Student: What surface does the binder cover on this MaoC family protein from Conexivisphaera calida?
Target: MSMAITLRAKDVMDKRVVLVDRSEPVSSALRRMLDSGIWSVVVTDDGRPTAVLTERDFVRMCLIRGCDGALSVPAGDVATSPLVTCGPDDPVGYVWKLMVERSVRRVYVVDEGAIVGRVTQTGLFQKLLETFIALSQLVSP
Starting binder: DFDFDDFDDPEEFGAYLAEAMGRAGYDSDYFGDFFAMFEDDDDDEDDLTPAEVRRNFRLMRRALRRLGVRSFYRLLWDQ

Predicted structure:
Amino acid sequence: MSMAITLRAKDVMDKRVVLVDRSEPVSSALRRMLDSGIWSVVVTDDGRPTAVLTERDFVRMCLIRGCDGALSVPAGDVATSPLVTCGPDDPVGYVWKLMVERSVRRVYVVDEGAIVGRVTQTGLFQKLLETFIALSQLVSP
Amino acid sequence: DFDFDDFDDPEEFGAYLAEAMGRAGYDSDYFGDFFAMFEDDDDDEDDLTPAEVRRNFRLMRRALRRLGVRSFYRLLWDQ
Repeated sequence: MSMAITLRAKDVMDKRVVLVDRSEPVSSALRRMLDSGIWSVVVTDDGRPTAVLTERDFVRMCLIRGCDGALSVPAGDVATSPLVTCGPDDPVGYVWKLMVERSVRRVYVVDEGAIVGRVTQTGLFQKLLETFIALSQLVSP
Repeated sequence: DFDFDDFDDPEEFGAYLAEAMGRAGYDSDYFGDFFAMFEDDDDDEDDLTPAEVRRNFRLMRRALRRLGVRSFYRLLWDQ
């Protein structure tokens, strides 16, 4: 019996994903970040994921355009980070390569049009480490 | 009583992995580039401390020495 142990995006993803509608004010998105400890939110348009908003996007807006009224700007108008996606069954090698090629540290897992999780650079490395260490224990009793 | 395994940073580890993968005959460029992008506090506030990140690089290097990079590659891609 061949024991293939290739990790897929669904095996390494974090299911905690924060979504905000593009019409919500950025203050709502920032509160969600503070409350969750997750510093990125997915911005949706009629339920469809379209972009990522980070605290760095807000800081950048304030530095370039000033902070007056900034908290009331719709989240969709502030989000500048690309939404990069993969499927749940994609091998993690593909996700790793996608992060490099698209210059992103997050890839969102989409299953039939719905976001089901996110793979972060540090989370991916941690899961690979845990799995590889477990394999090394089986070989080296 | 220090050895070089106690001084890990993402770029050093990335270079090690890229060289090892390249010598094994794999496409290696993206392995190094991945760790050049690495920021240990960039995603979520409560995931790992900087010390825990450094420890993880050390542990991964040790596991790679024991099992080899071909075993690691099989975690990434179907073979």

Tutor: It covers a largely hydrophobic face, including target W96, F125 and F132, bordered by arginines. All structures and binding effects here are computed, not measured.

Student: Take L17->Q, Y30->W and N56->M. Binder L17 touches target W96, Y30 touches W96, K97 and V100, and N56 hydrogen-bonds to Q126 and touches L129. Stronger or weaker?

Tutor: Much weaker, by prediction. Q17 leaves target W96, W30 loses V100, and M56 trades the hydrogen bond for packing. Reduced hydrophobic cover around W96 may contribute.

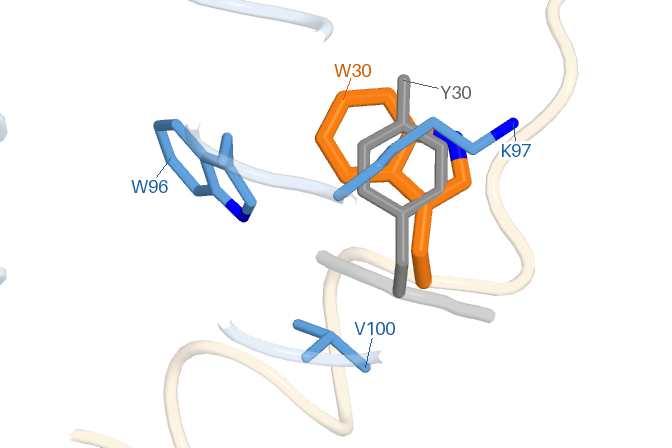
Y30->W beside target W96, K97 and V100, with the old side chain gray, the new orange and target residues blue. Dashes in these pictures mark polar contacts in a single prediction; the text counts only contacts that most of the models share.

Student: What is the net effect of Y30->H, L48->R and M60->L? Binder Y30 lies against target W96, K97 and V100, L48 grazes Q126, and M60 contacts F125, L128, L129 and F132.

Tutor: A predicted loss. H30 keeps its partners and R48 hydrogen-bonds to target Q126, but L60 misses L128. Leucine may lack methionine's reach, though the mutations are not separated.

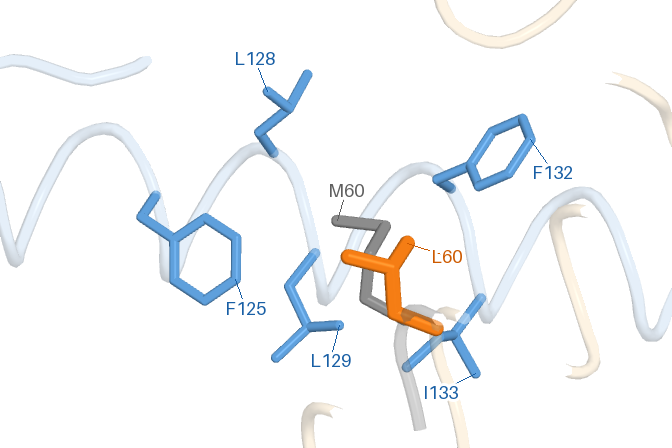
M60->L beside target F125, L128, L129 and F132.

Student: Are E45->D, L59->F and L64->Q favourable? Binder loop residue E45 brushes target G37 and W39, while L59 and L64, in helix 3, touch I133 and F132 respectively.

Tutor: No, strongly unfavourable in the model. D45 gains salt bridges to target R106 and R118, but F59 makes only glancing contact and Q64 puts a polar group against F132. Poorer hydrophobic packing plausibly outweighs the bridges.

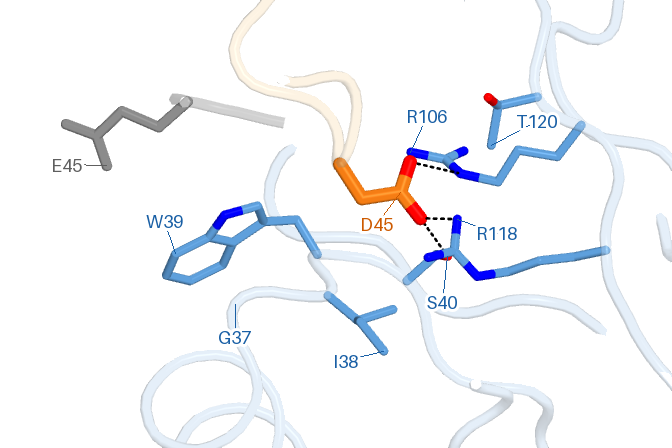
E45->D near target S40, R106 and R118, with the old binder laid onto the new pose.

Student: Stronger or weaker with Y30->F, F38->H and L48->M? Binder Y30 meets target W96, K97 and V100, F38 meets Q121 and T122, and L48 skims Q126.

Tutor: Neither; predicted binding is equivalent. F30 loses target V100 and H38 only grazes R105, while M48 packs against F125 and Q126, perhaps compensating. The starting sequence remains the working design.

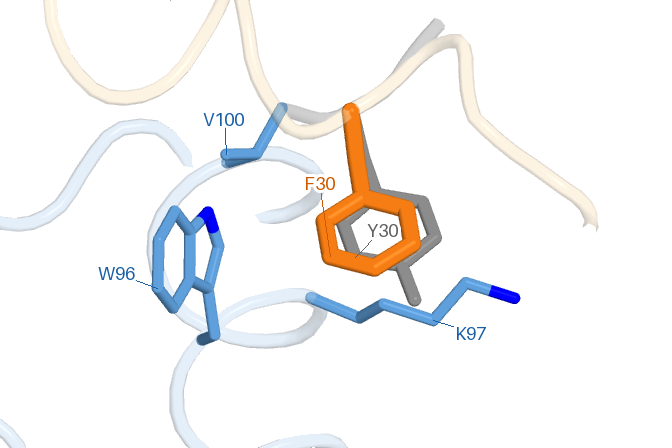
Y30->F beside target W96, K97 and V100.

Student: What is the net effect of A36->L, D43->F and N56->Q? Binder A36 has no steady contact, D43 pairs with target R106, and N56 contacts Q126 and L129.

Tutor: A predicted gain, so this becomes the working design. F43 packs against target W39, Q56 keeps only L129, and L36 makes no steady contact. Binder D46 and D47 now engage target T122 and R105. An aromatic anchor may settle the acidic loop, but no single mutation can take the credit.

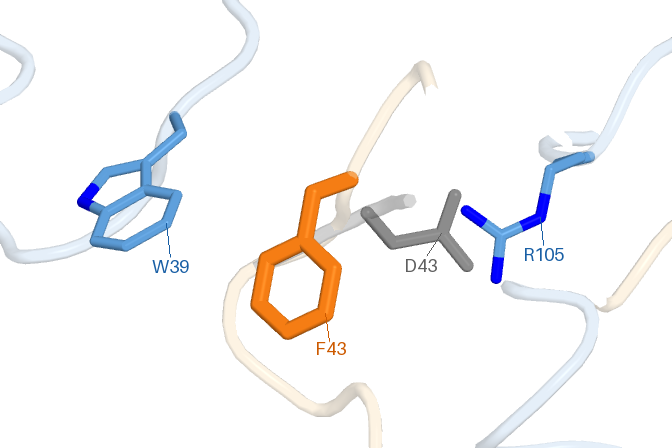
D43->F near target W39 and R105, with the old binder laid onto the new pose.

Student: Is F34->Y favourable? Binder F34, in helix 2, sits among target W96, V100, Q121 and L124, and its backbone hydrogen-bonds to Q121.

Tutor: No, it is predicted to be unfavourable. Y34 retains those contacts and adds a hydrogen bond to the target's Q121 backbone. The contacts do not explain the loss; burying a hydroxyl may cost more than the bond repays.

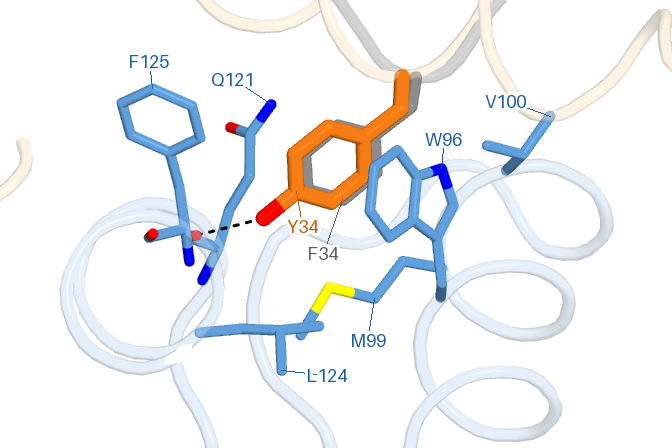
F34->Y among target W96, V100, Q121 and L124.

Student: Stronger or weaker with W77->R? Near the binder's end, W77 rests on target P91, G93 and Y94, with a backbone hydrogen bond to T6.

Tutor: Far weaker, the prediction says, with no reliable placement of the binder. A flexible, charged arginine probably cannot replace a broad ring lying on proline, glycine and tyrosine.

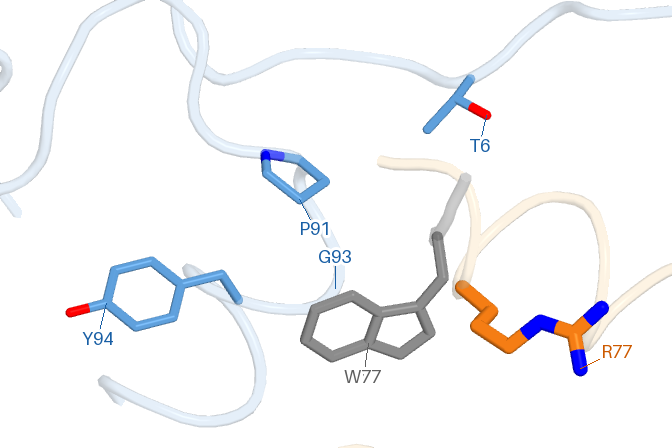
W77->R near target T6, P91, G93 and Y94, with the variant laid onto the earlier pose.

Student: What is the net effect of V53->L? Binder V53, in helix 3, has no lasting target contact.

Tutor: A computed gain, and the working design takes it on. L53 just reaches target F125, while binder F13 loses that contact. So light a touch explains little; leucine may suit the helix or its internal packing better.

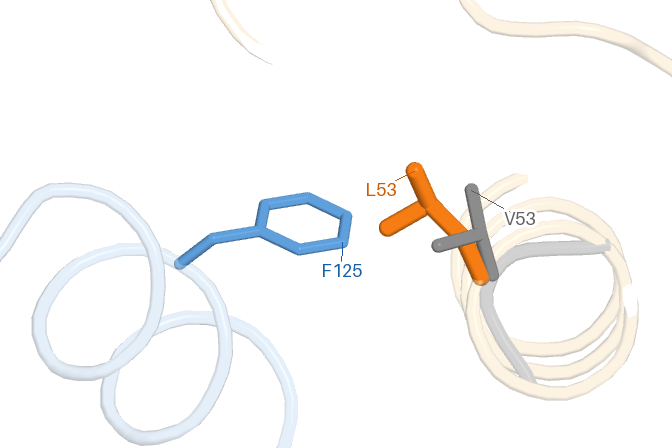
V53->L beside target F125.

Student: Are F38->Q, R74->Y and L76->N favourable? Binder F38 touches target Q121, T122 and F125, and R74's backbone bonds to T6. L76 contacts W96 and L128 and shares a backbone hydrogen bond with G93.

Tutor: No, they are predicted to be very unfavourable, and the binder's position becomes uncertain. Replacing hydrophobic side chains with polar amides is a plausible cause, though the blame cannot be divided.

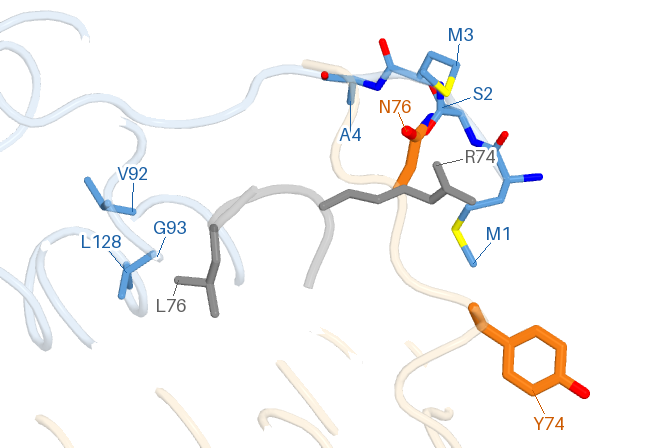
L76->N and R74->Y near target V92, G93 and L128, with the variant laid onto the earlier pose.

Student: Stronger or weaker with E45->A, D46->E and M60->V? Binder E45 now contacts target I38 and W39 and pairs with R118, despite nearby acidic D14. D46 engages T120, T122 and G123, and M60 covers F125, L129 and F132.

Tutor: Much weaker in the prediction. A45 only brushes target G37, E46 pairs with R16 but lies near D14, and V60 touches L129 and I133, leaving both phenylalanines. Lost loop bonds and reduced packing could each matter.

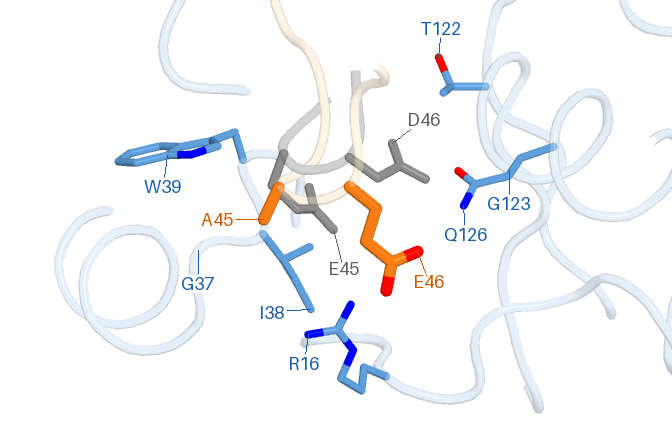
E45->A and D46->E near target R16, G37, W39 and T122.

Student: What is the net effect of Q79->E? The binder's terminal Q79 makes no steady contact.

Tutor: None is predicted, so the working design keeps glutamine. E79 also stays free, presumably leaving its charge in water.

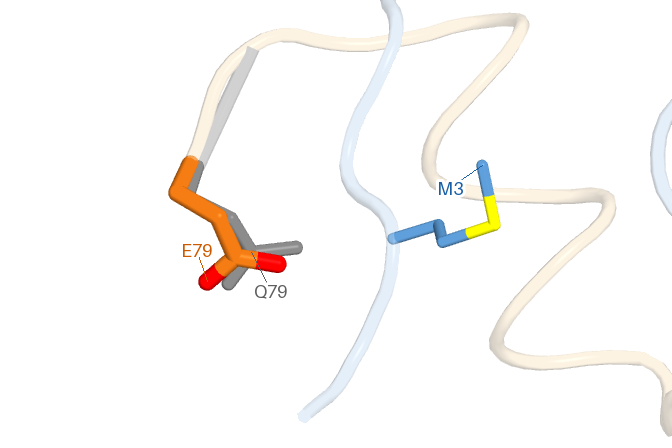
Q79->E with target M3.

Student: Is F34->N favourable, given binder F34's seat among target W96, V100, Q121 and L124?

Tutor: No, unfavourable by prediction. N34 merely grazes target Q121, and binder M37 loses M99, V100 and S103. Asparagine seems too small and polar for this pocket.

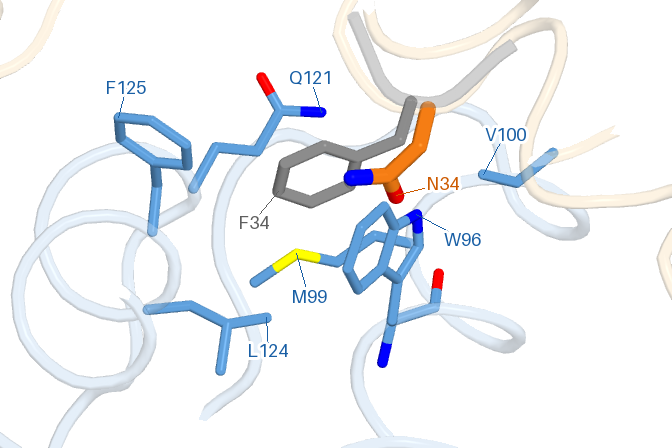
F34->N among target W96, V100, Q121 and L124.

Student: Stronger or weaker with F38->Y? Binder F38 lies against target Q121, T122 and F125.

Tutor: Neither; modelled binding is about the same, and phenylalanine stays. Y38 keeps only target Q121, while binder F13 regains F125, possibly offsetting the change.

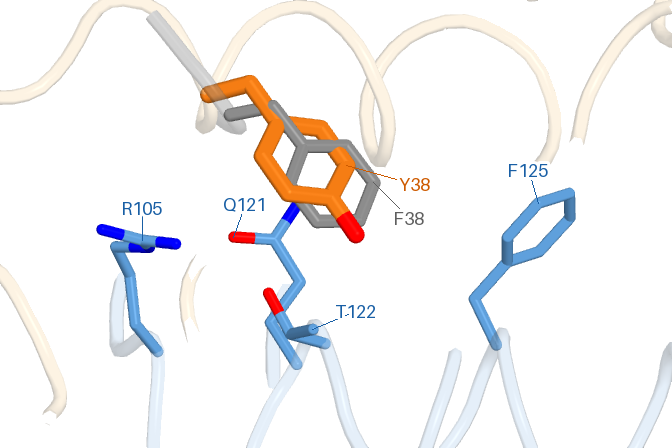
F38->Y near target Q121, T122 and F125.

Student: What is the net effect of F34->I, where binder F34 packs with target W96, V100, Q121 and L124?

Tutor: A large predicted loss. I34 gains target M99 but loses L124, and binder M37 leaves V100. Together with tyrosine and asparagine, this suggests the pocket prefers a flat, wholly nonpolar ring.

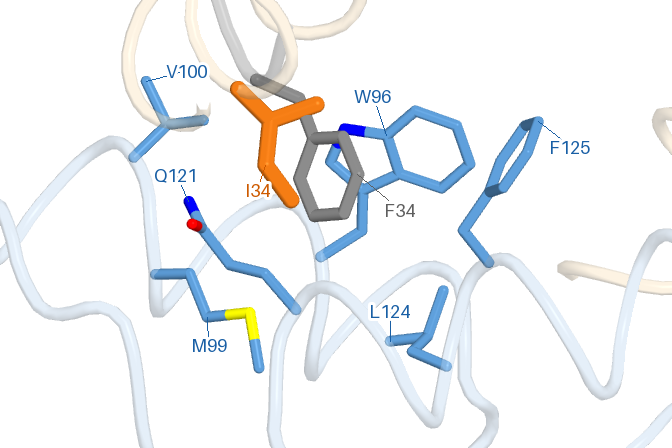
F34->I among target W96, M99, V100 and L124.

Student: Are E45->P, D47->Q and F57->Y favourable? Binder E45 engages target I38, W39 and R118, D47 bonds with R105 and T122, and F57 touches F125.

Tutor: No, the predicted effect is strongly unfavourable. None of the new residues holds a steady contact, and the binder shifts. Removing acids that face arginines probably contributes.

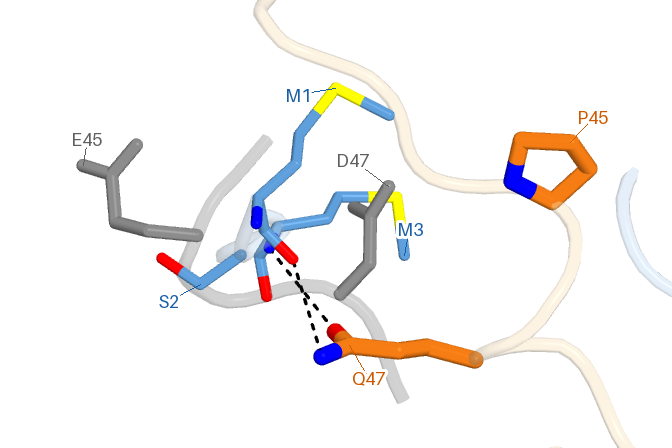
E45->P and D47->Q with target M1, S2 and M3, the old binder laid onto the new pose.

Student: Stronger or weaker with E45->D, G68->F and Q79->V? Binder E45 contacts target I38, W39 and R118, G68 skims F132, and Q79 is free.

Tutor: Far weaker as computed, with no dependable binding arrangement. Aspartate may shorten the loop's reach, or phenylalanine may strain a turn that needs glycine; the cause is unresolved.

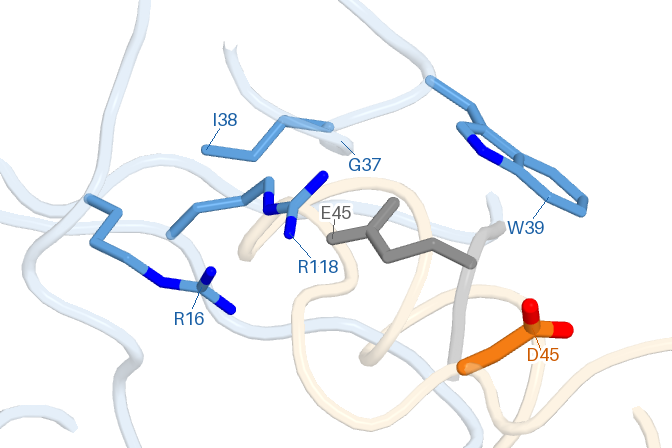
E45->D near target I38, W39 and R118, with the variant laid onto the earlier pose.

Student: Which design comes out best?

Tutor: The one carrying A36->L, D43->F, V53->L and N56->Q, predicted to bind far better than the start: DFDFDDFDDPEEFGAYLAEAMGRAGYDSDYFGDFFLMFEDDDFDEDDLTPAELRRQFRLMRRALRRLGVRSFYRLLWDQ

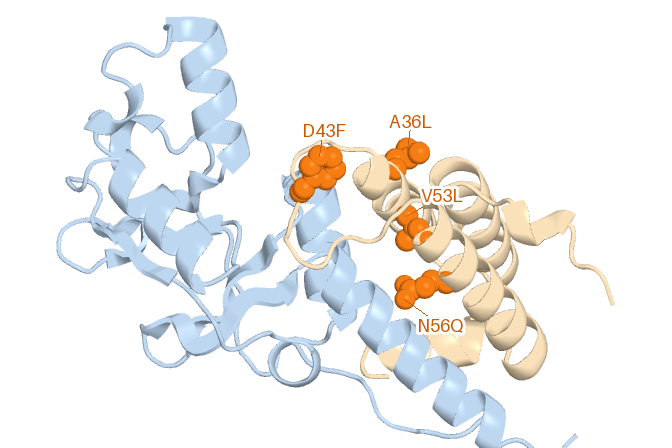
The final complex, with the target pale blue, the binder pale orange and side chains changed from the start as orange spheres.

Student: What does this target want from a binder?

Tutor: The predictions most clearly favor phenylalanine at binder position 34, beside target W96 and L124, and tryptophan at 77, over target P91, G93 and Y94. Leucine at 53 also helps.

Evidence from combined mutations is less certain. It favors keeping hydrophobic binder M60, L64 and L76 against the face formed by target W96, F125, L128 and F132. It also favors binder F43 against target W39, within a loop whose E45 and D47 pair with target R118 and R105 and whose D46 hydrogen-bonds to T120.

Binder position 38 tolerates tyrosine, and 79 tolerates glutamate. The predictions argue against polar replacements on the hydrophobic face, stripping the loop acids at 45 and 47, and assuming that an extra hydrogen bond or salt bridge makes up for a poorer fit.